# Fitting a helical minibinder to prefoldin subunit 4

The site on Ostreococcus prefoldin subunit 4 poses a mixed chemical problem. Nonpolar side chains lie among polar and charged ones, spread over helices and loops, so a binder must cover greasy surface without stranding groups that need water or a hydrogen-bond partner.

Target sequence: MSAAKEVTWEDQQRICAFSRMNARAHEINSEIKHKEKQIDDLDEASTELAVNDEDDACVLMGECFVKMDNEQAEAKVEAMLTRERAALEALKGERKVLREGMEELKKKLYERLGNSINLEE

Starting binder, 67 residues: SEEESSEEILAILQILLQIQMAIIGYQAILDDLEESDEDNEEKKAIIREKIAELNELYAEYEAMLDQ

The two are predicted to dock like this:
Amino acid sequence: MSAAKEVTWEDQQRICAFSRMNARAHEINSEIKHKEKQIDDLDEASTELAVNDEDDACVLMGECFVKMDNEQAEAKVEAMLTRERAALEALKGERKVLREGMEELKKKLYERLGNSINLEE
Amino acid sequence: SEEESSEEILAILQILLQIQMAIIGYQAILDDLEESDEDNEEKKAIIREKIAELNELYAEYEAMLDQ
Repeated sequence: MSAAKEVTWEDQQRICAFSRMNARAHEINSEIKHKEKQIDDLDEASTELAVNDEDDACVLMGECFVKMDNEQAEAKVEAMLTRERAALEALKGERKVLREGMEELKKKLYERLGNSINLEE
Repeated sequence: SEEESSEEILAILQILLQIQMAIIGYQAILDDLEESDEDNEEKKAIIREKIAELNELYAEYEAMLDQ
């Protein structure tokens, strides 16, 4: 009669998976915001290097400034930008997969349990 | 009864979901405070303590599912 109202082990696993995926999705949103700022800062650094009249520039590497010629500095910043942009796209891809999986879990759980559970994001 | 067990399990799961949403909310506030230029170390410490308390509460309710 109401097998849909009895919580199975599979239902419990789906709810826990939804919860974990939701927490990860929110974490990714924060990581994306941070990564976008890093990219903006690197773009600004690239612009400053382009107008630098001196042969040398200082590039922050970890906790130290490392002096190098402008050509090396520009190459280093461009490599950093390439890596950070690739990492940003990977985060956006993971977020998309999580959102799709969460929607699938939500639909199945509401079909099974109806009003007995509220799955907020 | 078996019906009461399912109701109890569902109630615990709903509580776990609510605790997780609270943690997410406090983490968002903490992230905003960490981005601020203002001296807000006392506020950050309070928020970290609330998150720690919620994590402990989460563990307590999660353990009830193993019974």

All structures and binding changes here come from computer prediction, with no laboratory measurement. Each mutant carries one change to the binder and is compared with the baseline, the best design so far.

## The middle of the first helix

Problem: What does Q to V at position 20 do?

Solution: Predicted binding is far weaker. Q20 rests against target A23, whereas the mutant has no reliable bound arrangement. Valine is shorter and less suited to a helix, and either could matter.

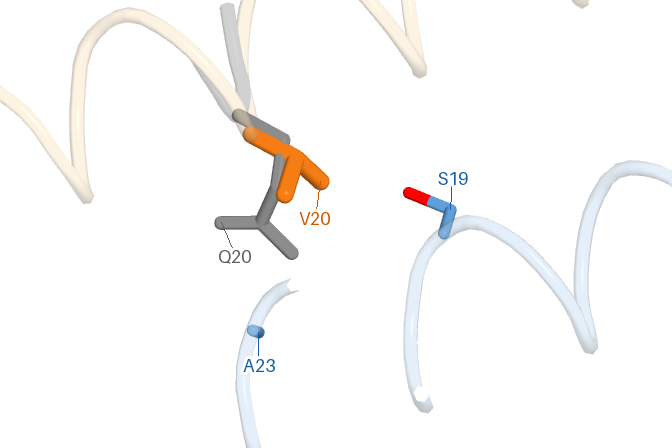
Q to V at position 20 near target S19 and A23, with the old side chain gray, the new one orange and target residues blue. Dashes in these pictures mark polar contacts in a single prediction; the description keeps to bonds found in a majority of the models.

Problem: How does L to M at position 17 fare?

Solution: The modelled interaction gets much weaker. L17 packs against target I15, I117 and L119, but methionine keeps only L119, and binder D31 loses its hydrogen bond to target S30. Leucine's branched shape probably fills this nonpolar patch better than a flexible chain.

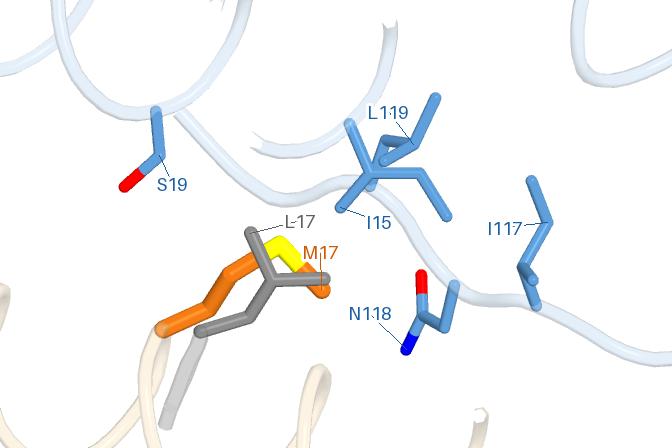
L to M at position 17, with target I15, I117 and L119.

Problem: What follows from Q to K at position 27?

Solution: Predicted binding is stronger, and this mutant becomes the baseline. Neither side chain touches the target consistently, so contacts do not explain the gain. Attraction to nearby target E27 is one possibility.

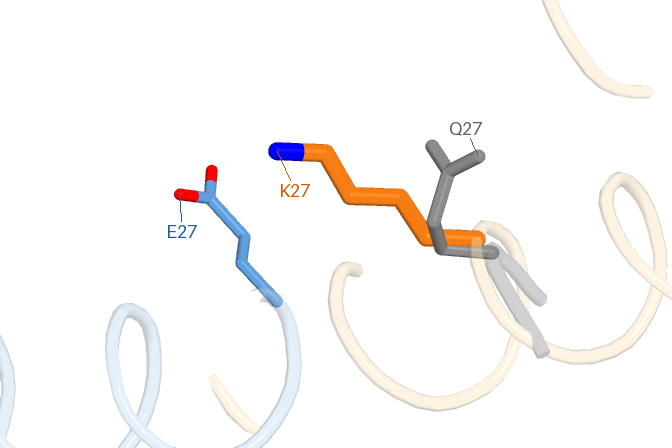
Q to K at position 27, with target E27.

## Along the length of the first helix

Problem: What is the effect of E to Q at position 35?

Solution: The modelled interaction is about unchanged, so E35 stays. Its salt bridge with target K33 gives way to a faint contact with target H34, suggesting that this charge pair adds little.

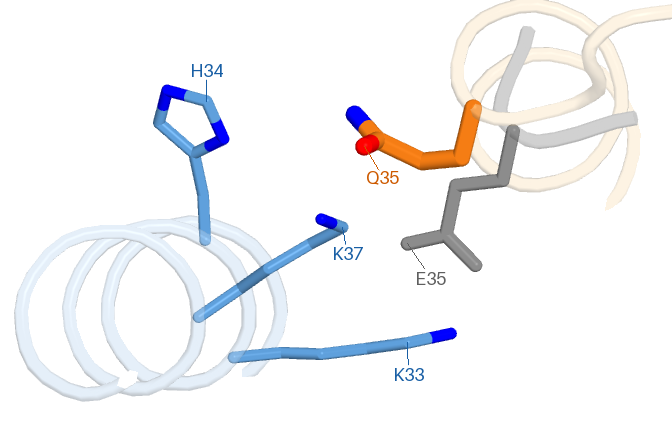
E to Q at position 35, with target K33, H34 and K37.

Problem: How does L to M at position 13 compare?

Solution: It is far inferior by the score. L13 lies against target Q12 and I15, and with methionine the binder finds no dependable placement. Both are nonpolar, so shape seems to matter here.

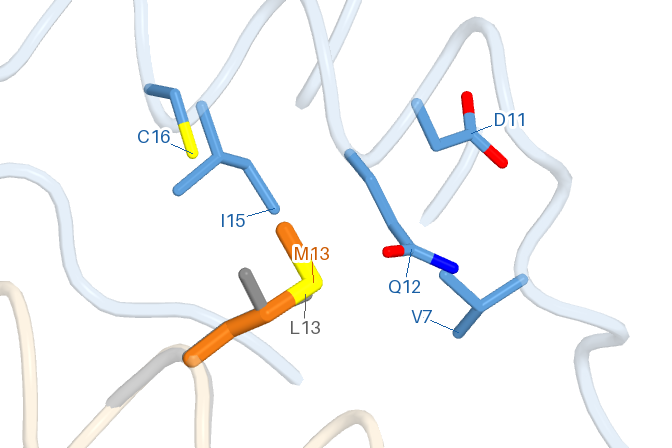
L to M at position 13, overlaid on the earlier pose, with target Q12 and I15.

Problem: What about E to W at position 35?

Solution: The modelled interaction gets stronger, and W35 joins K27 in the baseline. Instead of pairing with target K33, the new residue packs against target H34 and hydrogen-bonds to it. Binder D31 gains packing on H34 too. Tryptophan offers a broad ring and a hydrogen-bond donor, which plausibly suit a histidine.

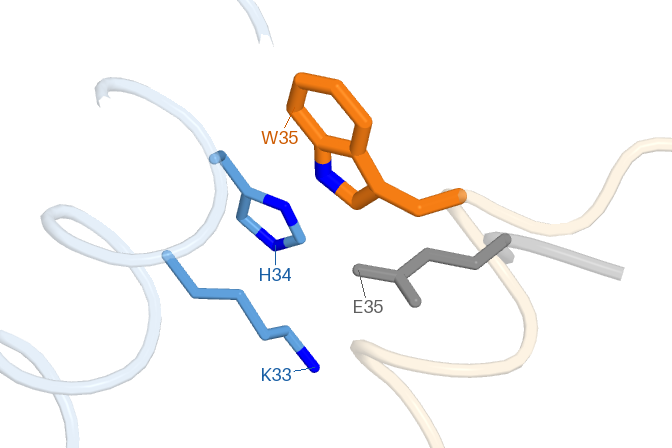
E to W at position 35, with target K33 and H34.

## The nonpolar face and its neighbours

Problem: What happens with I to R at position 24?

Solution: Predicted binding is much weaker. I24 covers target A23 and H26, while the arginine mutant cannot be placed with confidence. A long, charged side chain probably fits poorly against this small packing surface.

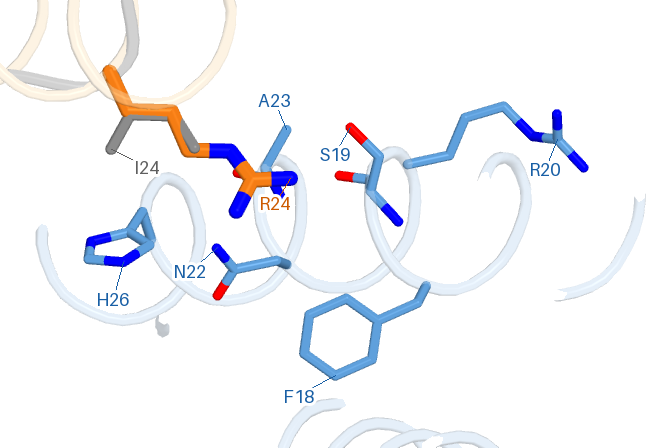
I to R at position 24, overlaid on the earlier pose, with target A23 and H26.

Problem: Where does L to F at position 13 lead?

Solution: The modelled interaction weakens sharply. In this baseline L13 packs against target I15, and phenylalanine leaves the complex uncertain. As with methionine, being nonpolar appears insufficient without leucine's shape.

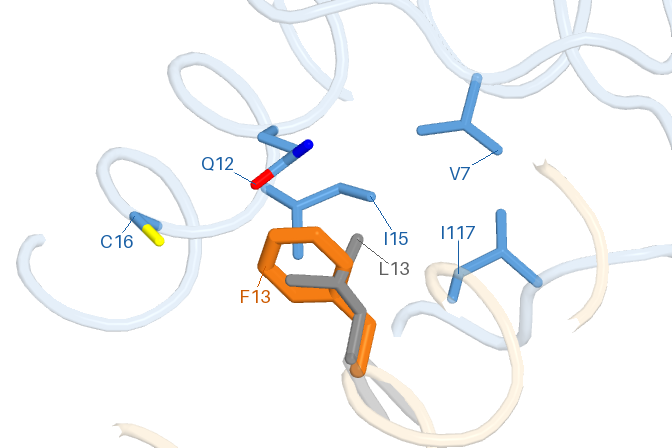
L to F at position 13, overlaid on the earlier pose, with target V7, Q12 and I15.

Problem: How does I to H at position 9 turn out?

Solution: This mutant is far inferior by the score. I9 sits against target V7 and Q12, but histidine yields no convincing complex. A polar ring is likely a poor partner for the valine.

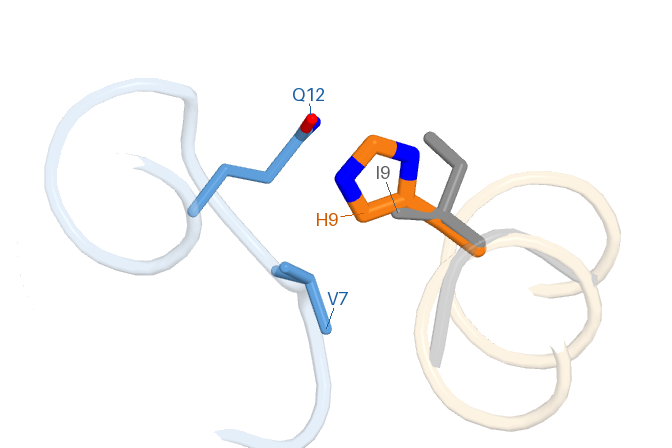
I to H at position 9, overlaid on the earlier pose, with target V7 and Q12.

Problem: What comes of L to I at position 10?

Solution: Predicted binding holds about level, and L10 stays. Leucine packs against target V7, S116 and I117, and isoleucine keeps V7 and S116. Matching size and nonpolar character seem to be enough.

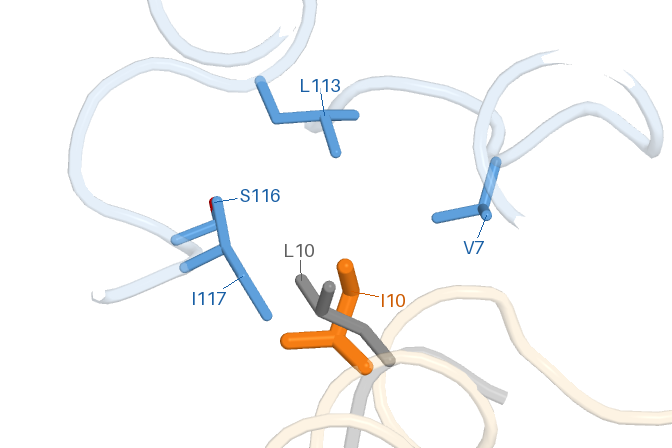
L to I at position 10, with target V7, S116 and I117.

Problem: What does L to M at position 65, in the second helix, do?

Solution: The score hardly moves, and the change is not kept. Both side chains only graze target Q12, as befits a peripheral position. Elsewhere, binder W35 gains contact with target Q38 while binder S6 loses contact with target V7.

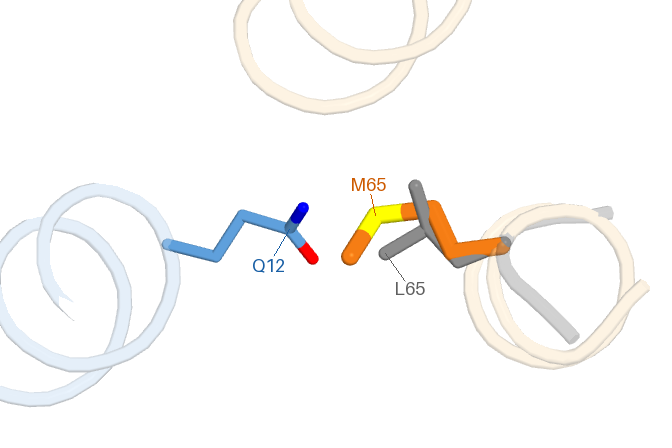
L to M at position 65, with target Q12.

Problem: How does L to F at position 10 fare?

Solution: Predicted binding is far weaker. Leucine's packing among target V7, S116 and I117 gives way to an unreliable complex. Since isoleucine is tolerated, the ring is probably too bulky for the space between these loop residues.

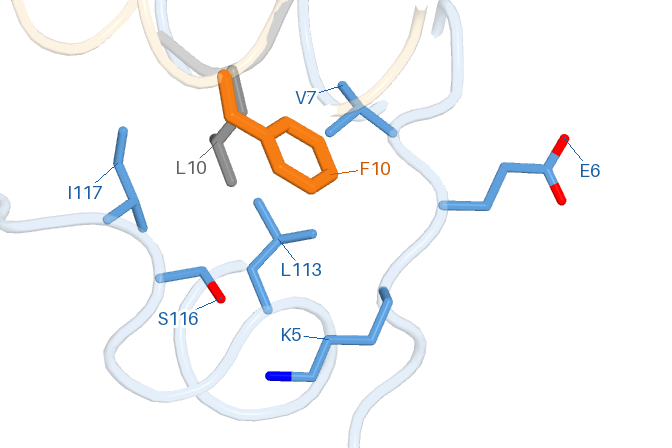
L to F at position 10, overlaid on the earlier pose, with target V7, S116 and I117.

Problem: What results from L to V at position 13?

Solution: The modelled interaction gets weaker, though less drastically than with methionine or phenylalanine. Valine still touches target I15, so the contact partner does not explain the loss. The shorter side chain may fill the space less completely.

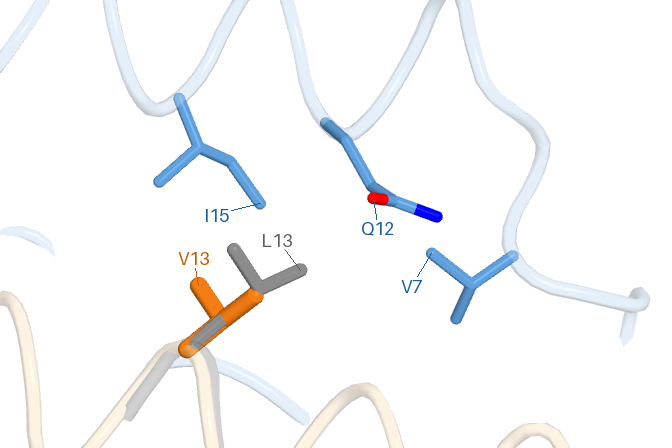
L to V at position 13, with target V7, Q12 and I15.

Problem: What is the outcome of Q to R at position 14?

Solution: It is greatly inferior by the score. Q14 hydrogen-bonds to the backbone of target S116 and lies against target I117, whereas the mutant has no trustworthy placement. Arginine can donate hydrogen bonds too, but its length and charge may not suit this loop.

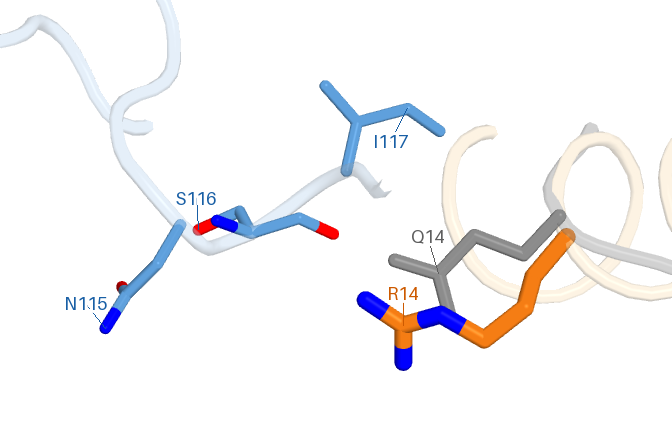
Q to R at position 14, overlaid on the earlier pose, with target S116 and I117.

Problem: How does I to V at position 9 compare?

Solution: Predicted binding is about the same, and I9 remains. Valine gives up target Q12 but still packs against target V7. Taken with the histidine mutant, this suggests that nonpolar cover for V7 is what counts.

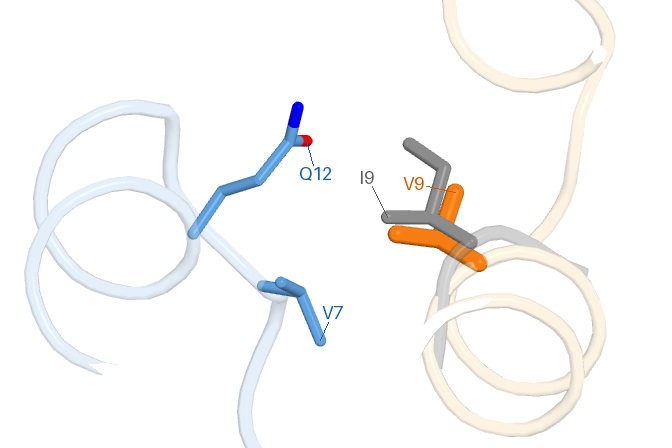
I to V at position 9, with target V7 and Q12.

## The acidic positions and the loop contact

Problem: What happens with D to H at position 32?

Solution: The modelled interaction is essentially unchanged, so D32 stays. The salt bridge to target K33 disappears, and histidine makes no lasting contact. Once again, pairing with this lysine appears dispensable, perhaps because water competes for both charges.

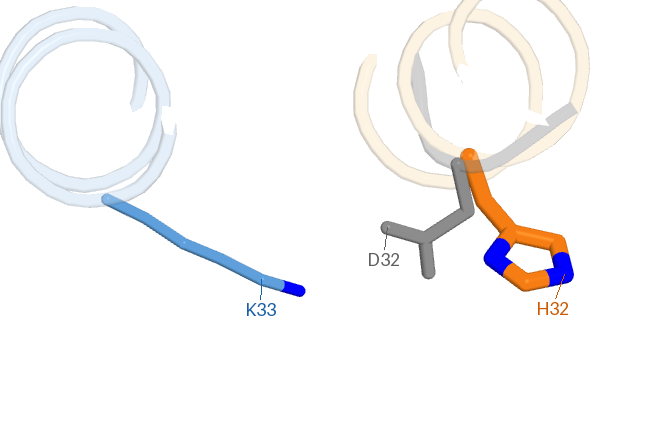
D to H at position 32, with target K33.

Problem: What follows from D to E at position 31?

Solution: Predicted binding is weaker. D31 hydrogen-bonds to and packs against target H34, while glutamate only brushes target S30. Binder W35 also loses its hydrogen bond to H34, and binder S6 its packing on target V7. With the charge preserved, the extra length probably misplaces the carboxylate.

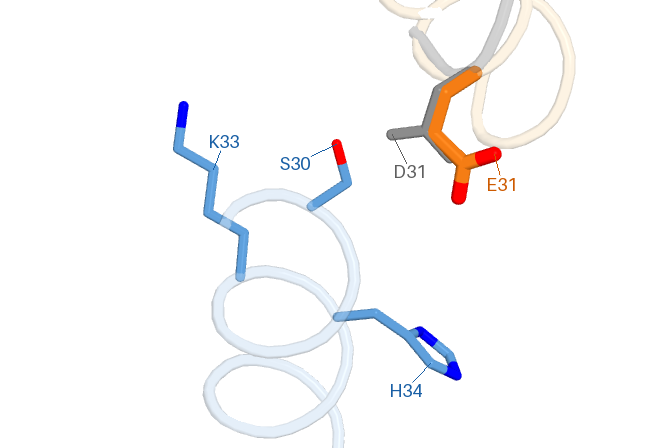
D to E at position 31, with target S30, K33 and H34.

Problem: And D to A at position 31?

Solution: The modelled interaction gets weaker. Alanine gives up both the hydrogen bond and the packing with target H34, and merely skims target S30. Together with glutamate, it points to a need for a hydrogen-bonding group at aspartate's reach.

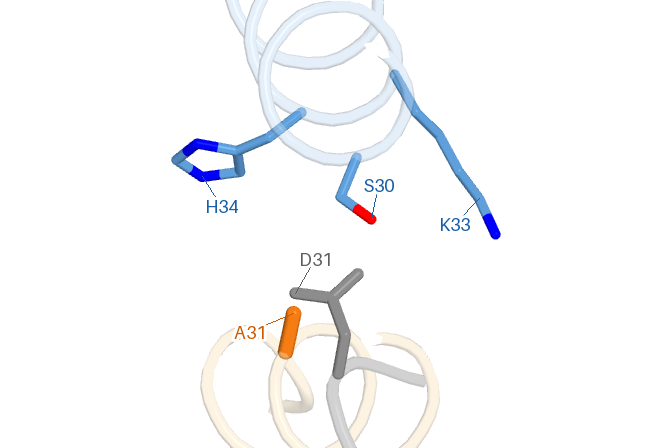
D to A at position 31, with target S30, K33 and H34.

Problem: What does L to R at position 10 do?

Solution: Predicted binding falls steeply. Leucine's contacts with target V7, S116 and I117 give way to a complex that cannot be modelled confidently. Arginine likely brings too much length and charge to a snug, largely nonpolar spot.

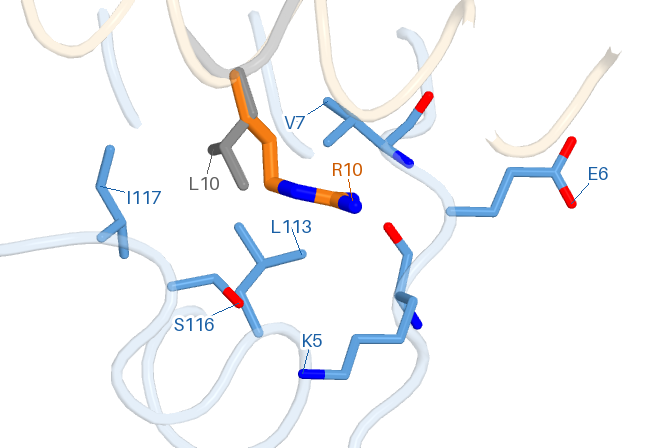
L to R at position 10, overlaid on the earlier pose, with target V7, S116 and I117.

## The whole interface

The best design carries Q to K at position 27 and E to W at position 35. Its interface is confidently modelled, and its predicted binding is far stronger than that of the starting binder.

Final binder: SEEESSEEILAILQILLQIQMAIIGYKAILDDLEWSDEDNEEKKAIIREKIAELNELYAEYEAMLDQ

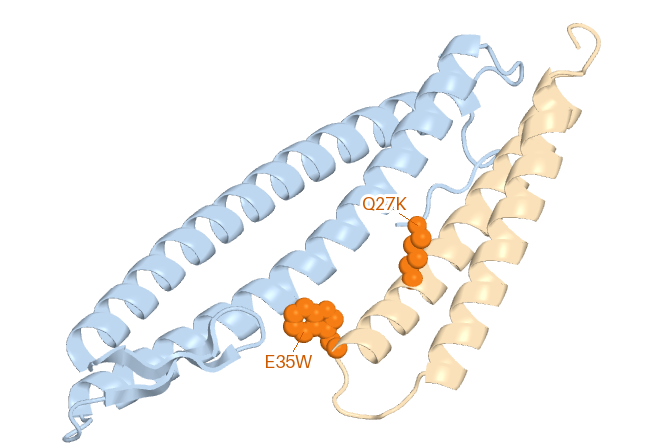
The final complex, with the target pale blue, the binder pale orange and the side chains that differ from the start as orange spheres.

The predictions favor a first helix with closely fitted aliphatic side chains facing target V7, I15 and I117. That means isoleucine or valine at binder position 9, leucine or isoleucine at 10, and leucine at 13 and 17. Binder Q14 supplies a hydrogen bond to the backbone of target S116, and binder I24 covers target A23 and H26.

Further along, they favor binder D31 and W35 working together on target H34. They also prefer glutamine to valine at position 20 and lysine to glutamine at 27, although neither has a steady target contact in the final model. Either salt bridge to target K33 can be removed with little predicted cost.

The changes to avoid, by these predictions, are histidine at 9, phenylalanine at 10 or 13, arginine at 10, 14 or 24, methionine at 13 or 17, valine at 13, and glutamate or alanine at 31.